The chemical problem at this site on the Wolbachia WD_0702 family putative metalloprotease is covering greasy side chains while accommodating their polar neighbours. Its mostly helical surface sets leucine, isoleucine and valine alongside tyrosines, amides and arginines. All structures and binding effects here came from computation, not experiment.

Target sequence: MLIRNLIRQATKVGNSENTTRYIEYFYQFEKFRNTLNLTLSLIKRNRLSFEIHREGLTDTEEGVCKTTQSSGINRYVIVLRRSNPYIIVHELSHMVENELNLKLEQEFLHKVYQDIEQNLKQANILVQRIIGQVIFKEI

Starting binder: SRSPEEDEELVRGFKETFREAGLSDESAERAARRVMRILNETTSEEVFAQRVFFLILLYLPEIRRGQEARAQ

A model of the two together, with the target as the first chain:
Amino acid sequence: MLIRNLIRQATKVGNSENTTRYIEYFYQFEKFRNTLNLTLSLIKRNRLSFEIHREGLTDTEEGVCKTTQSSGINRYVIVLRRSNPYIIVHELSHMVENELNLKLEQEFLHKVYQDIEQNLKQANILVQRIIGQVIFKEI
Amino acid sequence: SRSPEEDEELVRGFKETFREAGLSDESAERAARRVMRILNETTSEEVFAQRVFFLILLYLPEIRRGQEARAQ
């Protein structure tokens, strides 16, 4: 089953397109594959869903990983204020910690966030250079 | 609308942008042609920018490798 189909199925509120795109991007990197394989497995078992909206978030929360347990089985609802790669990785890391009963090292997480920031910054620079070569006519 | 000559000029500019960023000549050509396809399918700058952004994200591993190789 394609990643796009699974993320669309798992997204119960909001648009799944950008979340799908970011997950496809992350899957290209070895360091994310185990986390993403777990994520897709949980989706297939109806144990993880996404909601892309502001409901249930405080003014300062960009996302939350809601974990509930029934009969020893964890279920996860990842709420994202918007589909943003930092928020996605952050909330998936909470899911990993809860599912595997472990604590990720803070320095590792900081390096992951720095890599994401560098990649997004570079991508935005290239987008601006491409746009600058095109003339769009507004109606 | 654009002529075939204008389209090829745009593709050359896109390709040079990707080559400068770190892609091989072959990958830069492919990326540039995909940007042109997106341009032909898109009527707004906002949608164009969004689609090009995600295309670039798919190429970032190769871009990073190319930059690292050039720094050696």

The first design combined binder mutations Q50T and V52W. Q50 had hydrogen-bonded to target N18, and V52 had rested on target I130. The predicted loss was large. No reliable pose emerged; tryptophan may have been too bulky, or threonine too short to reach N18.

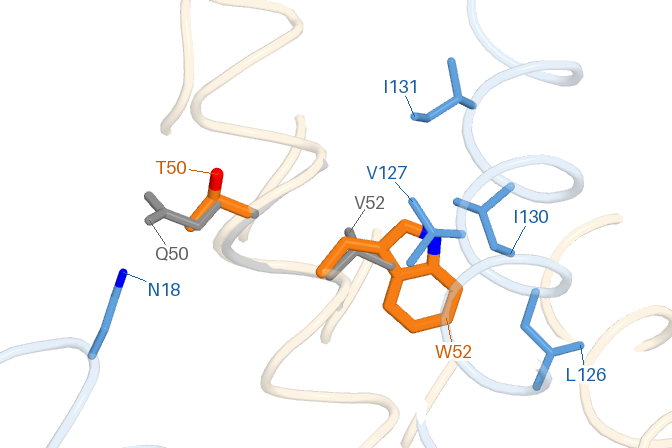
V52W and Q50T laid onto the earlier pose near target N18 and I130, with old side chains gray, new ones orange and target residues blue. The close-ups each come from a single predicted structure, whose polar contacts are dashed; some don't hold up in repeat predictions, and the text doesn't count them.

Next came F48P and L58F. Binder F48 had covered target I130, I131, V134 and F136, while L58 only grazed target Q28. The modelled interface deteriorated sharply. Again the pose was uncertain. Proline would remove a broad hydrophobic contact and strain the helix, though L58F may have contributed.

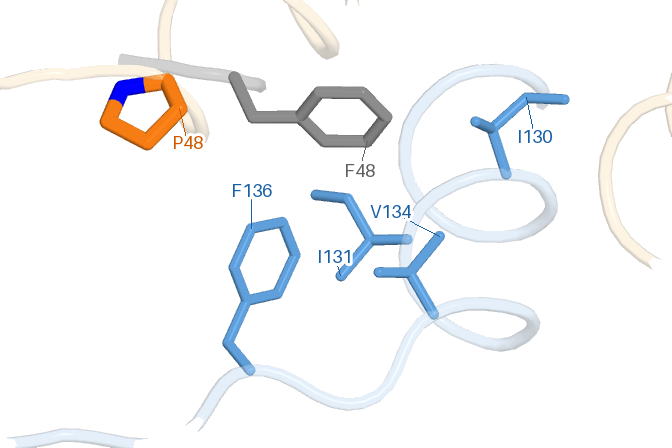
F48P laid onto the earlier pose beside target I130, I131, V134 and F136.

A21P and L57F changed a binder alanine touching target L126 and a leucine lying against target Y22 and Y25. The pair came out behind in the prediction. Proline retained L126, and phenylalanine kept the tyrosines and reached target P85, but binder Q67 lost its hydrogen bond to target Q122. A helix proline or the bigger ring could have disturbed the fit.

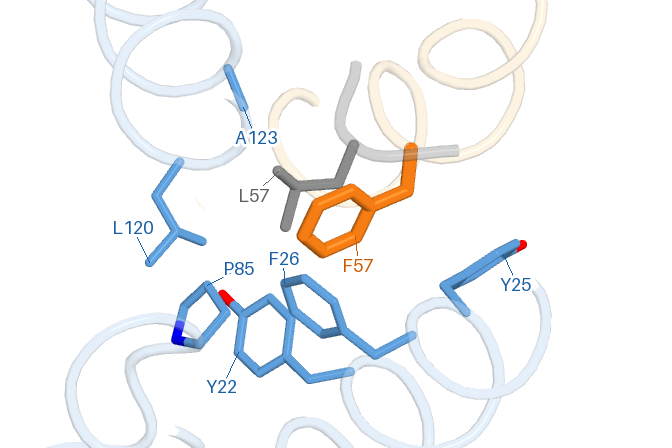
L57F with target Y22, Y25 and P85.

F48M and A49S altered the binder's cover over the target patch from I130 to F136, where A49 touched I131. A predicted loss followed. Both new residues met only I131, and binder L39 and E45 lost target F136, suggesting that the ring had helped hold this corner together.

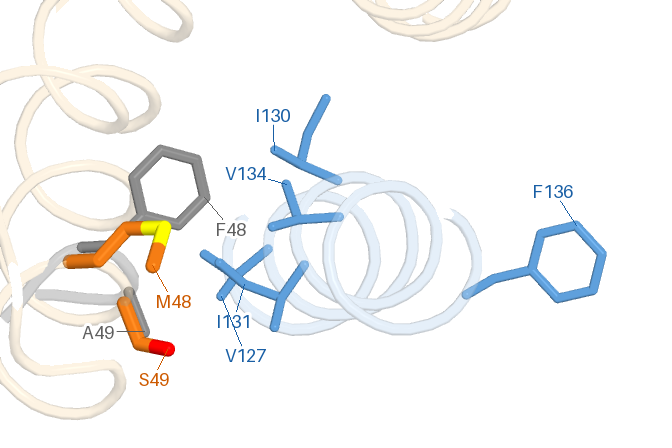
F48M and A49S near target I130, I131, V134 and F136.

A21R and F54E introduced charges where binder A21 had met target L126 and F54 had lain across target N18, R21 and Y22. This design fell far behind in the prediction. Glutamate formed a salt bridge with target R21 but gave up the ring's packing, and the new arginine sat near the target's positive R129. Lost packing and repulsion plausibly outweighed the bridge.

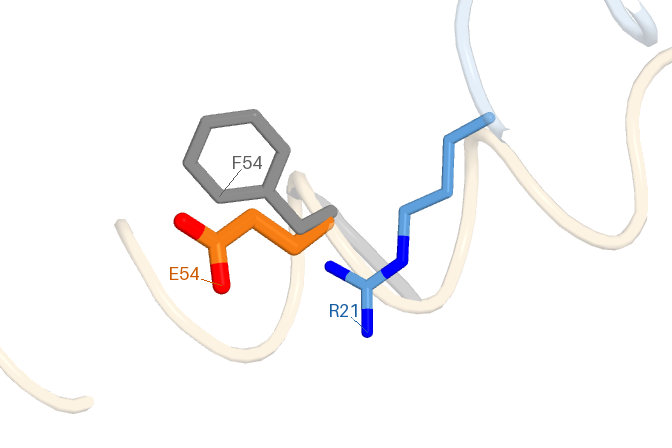
F54E beside target R21, with the old binder laid onto the new pose.

Q50N and L60M shortened the binder's hydrogen-bond partner for target N18 and replaced a leucine touching target Y25, N119 and Q122. The modelled interface improved, making this the working design. Asparagine kept the N18 bond, and methionine exchanged Y25 for target A123. Binder L57 gained target N119 and A123, while R64 bonded to target Q118. Flexible methionine may have let the helix settle closer, but the mutations were not tested separately.

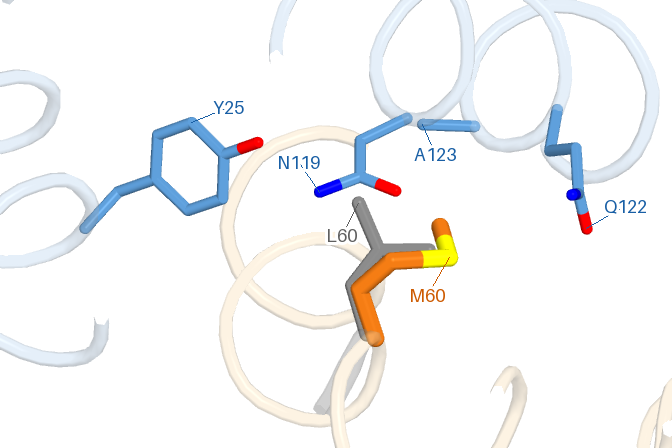
L60M among target Y25, N119, Q122 and A123.

F53L and F54L removed neighbouring binder rings, the first touching target Y22, L120, A123, N124 and V127, the second target N18, R21 and Y22. The result was a predicted loss. L53 no longer reached Y22 or L120, and L54 missed N18, so the shorter reach of either could have been responsible.

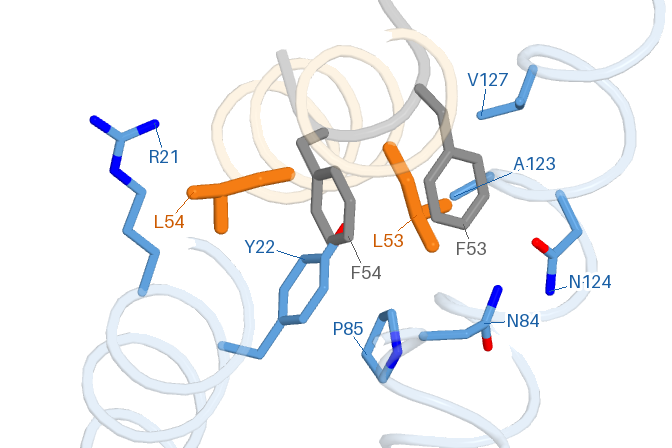
F53L and F54L near target R21, Y22, A123, N124 and V127.

R2Y and F54Q changed a binder loop residue that brushed target E138, along with the ring over target N18, R21 and Y22. The modelled interface deteriorated. Yet tyrosine met target K137 and bonded to the I135 backbone, while glutamine bonded to N18 and still touched R21 and Y22. Perhaps these additions could not replace a flat aromatic face.

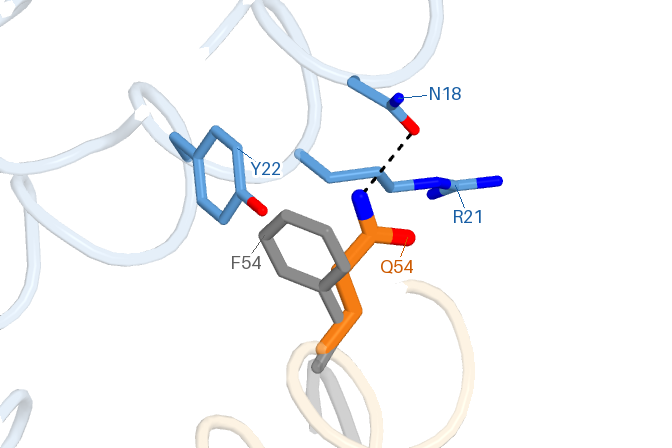
F54Q with target N18, R21 and Y22.

M60I alone replaced the binder methionine lying against target N119, Q122 and A123. It came out behind in the prediction. The partners were unchanged, so the contacts offered no explanation, although isoleucine's branch near the backbone may have fitted less comfortably.

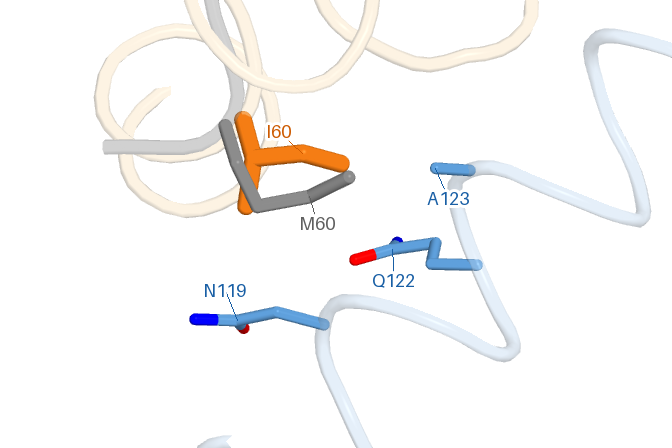
M60I against target N119, Q122 and A123.

E45W replaced a binder glutamate that touched target I135 in the working design. The prediction was essentially unchanged, and the mutation was not kept. Tryptophan added target I131 and V134, but binder A49 lost I131 and N50 lost its bond to target N18, possibly cancelling the benefit.

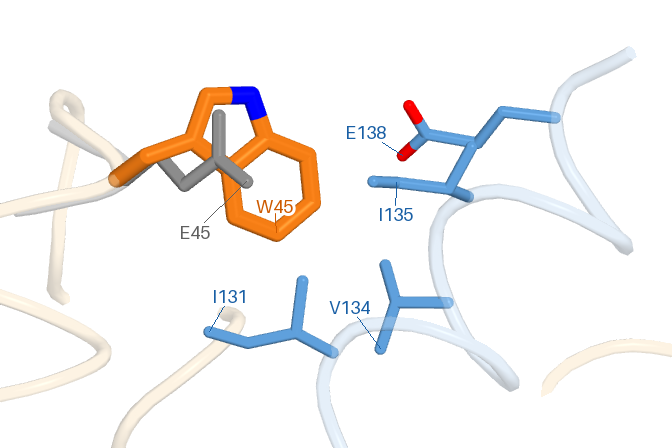
E45W near target I131, V134 and I135.

F14T shrank a binder ring that contacted target I130, Q133 and V134. This came out about level in the prediction and was also set aside. Threonine retained only I130, and nearby contacts thinned, so the ring apparently mattered less than its footprint implied.

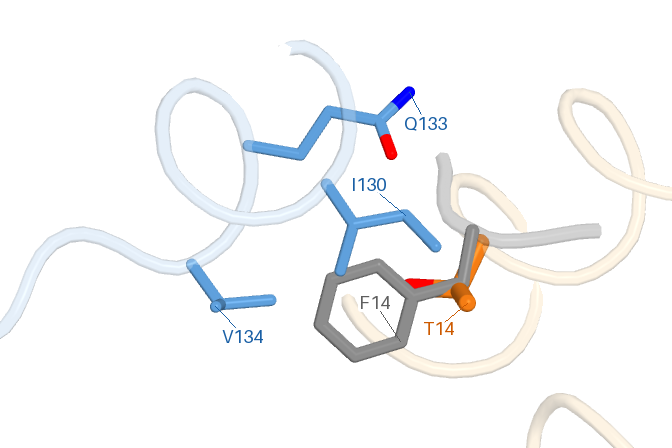
F14T beside target I130, Q133 and V134.

M60E put a charge where the binder's methionine met target N119, Q122 and A123. A predicted loss resulted. Glutamate hydrogen-bonded to Q122 but left A123, and one bond may not have repaid the cost of stripping water from a carboxylate.

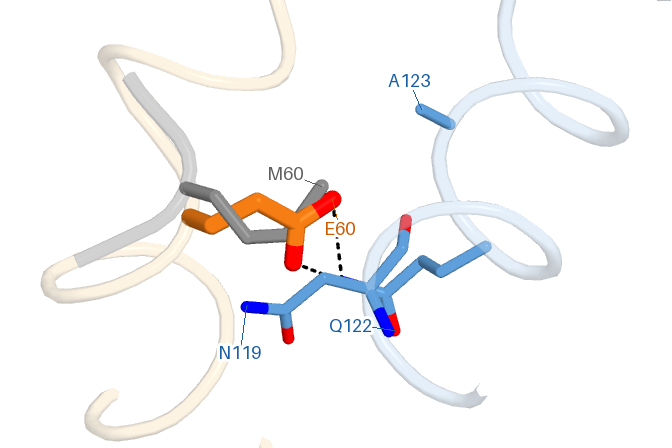
M60E with target N119, Q122 and A123.

E9M and F54Y changed a binder glutamate with no steady target partner and the ring over target N18, R21 and Y22. The design trailed in the prediction. M9 found no partner either. Tyrosine preserved the packing and bonded to N18, while binder N50 lost that bond, so the hydroxyl may simply have displaced an existing interaction.

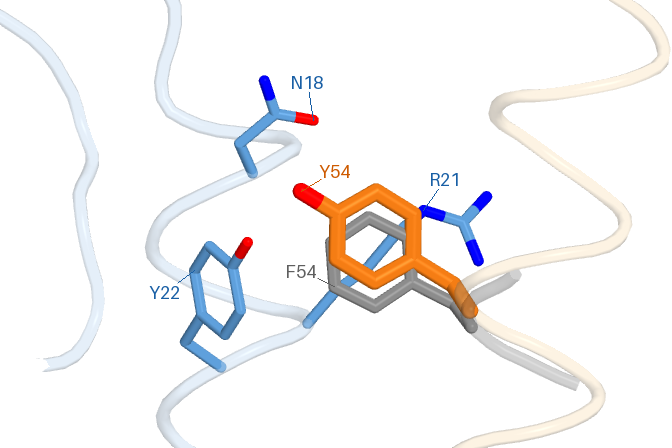
F54Y against target N18, R21 and Y22.

L39Y enlarged a binder leucine resting on target V134. The modelled interface held steady, and leucine stayed. Tyrosine added target F136 and a hydrogen bond to the I135 backbone; why these brought no gain was unclear.

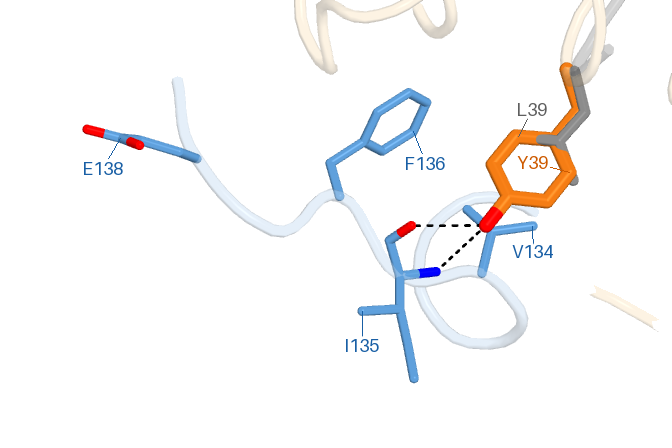
L39Y near target V134, I135 and F136.

F53H and R64T replaced the binder ring between target Y22 and V127 and the arginine bonded to target Q118 and N119. Together they gave a predicted loss. Both new side chains barely reached the target, and the N50 bond to target N18 disappeared. Neither seemed to replace the interactions it had removed.

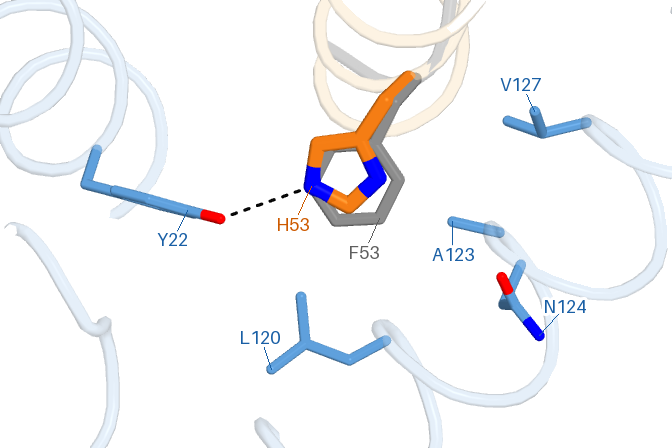
F53H among target Y22, L120, A123, N124 and V127.

R2F and L57F changed the binder residue brushing target E138 and the leucine now nestled against target Y25, N119, L120 and A123. The modelled interface deteriorated badly. F2 lay against E138, and F57 traded A123 for target Y22, while binder N50 lost target N18 and F53 lost target N124. Both designs containing L57F had now suffered, which suggested crowding, although it was never tried alone.

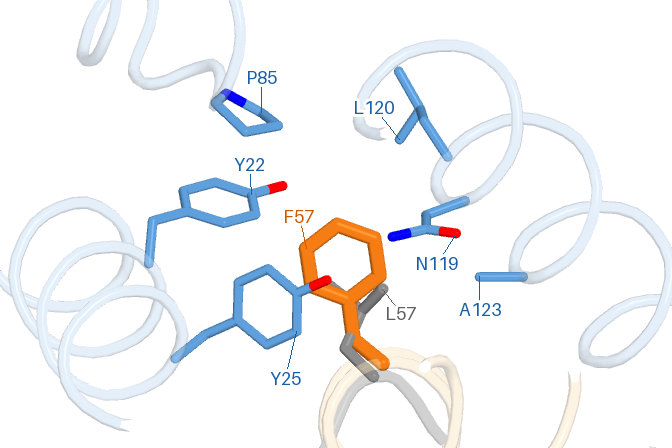
L57F with target Y22, Y25, N119, L120 and A123.

E9A and F53K replaced the binder's unpartnered glutamate and the ring touching target Y22, L120, A123, N124 and V127. The pair came out ahead in the prediction and became the working design. A9 made no steady contact, and lysine exchanged the ring's packing for a hydrogen bond to Y22. Its long, flexible chain may have reached a partner that leucine and histidine could not engage, though helix-friendly alanine may also have helped.

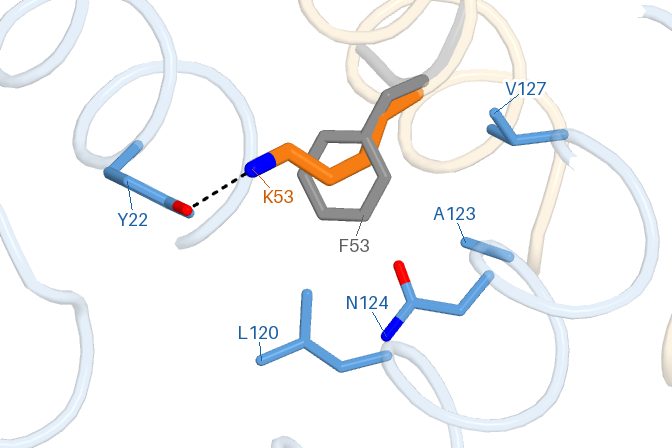
F53K near target Y22, A123 and V127.

L58E changed a binder leucine whose backbone hydrogen-bonded to target Q28. It brought a predicted gain and was carried forward. The same backbone bond remained, so the contacts did not explain the result. Glutamate may have suited a partly exposed position better.

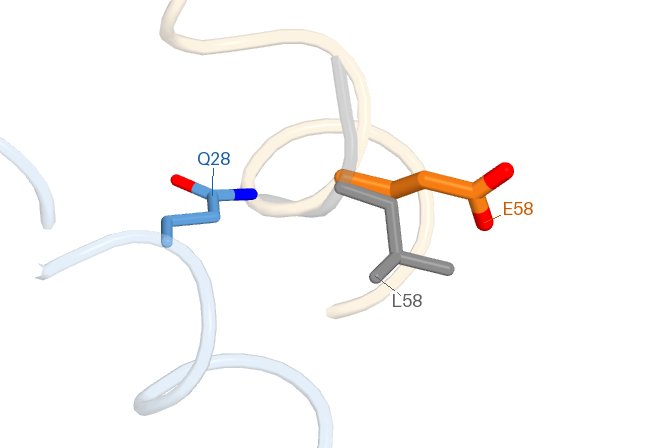
L58E beside target Q28.

That design was the best overall, carrying E9A, Q50N, F53K, L58E and L60M. It came out far ahead of the start in the prediction, with a confidently modelled interface.

Final binder: SRSPEEDEALVRGFKETFREAGLSDESAERAARRVMRILNETTSEEVFANRVKFLILEYMPEIRRGQEARAQ

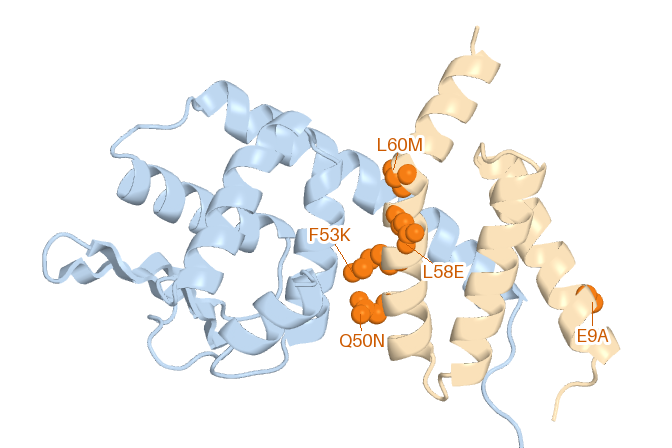
The final complex, with the target pale blue, the binder pale orange and side chains changed from the start as orange spheres.

For this target, the predictions favor hydrophobic packing with well-placed polar contacts. On the binder, that means phenylalanine at 48 over target I130, I131, V134 and F136, phenylalanine at 54 across target N18, R21 and Y22, leucine at 57 against target Y25 and A123, and methionine at 60 by target N119 and Q122. The favored polar set is N50 for target N18, K53 for target Y22, R64 for target N119 and glutamate at 58. Binder positions 14, 39 and 45 tolerated the substitutions tried without a predicted gain.

The predictions discourage isoleucine or glutamate at binder position 60. Less firmly, since those mutations came in pairs, they argue against helix prolines, extra bulk at 52 or 57, a positive charge beside target R129, and trading away F54 for a hydrogen bond or salt bridge.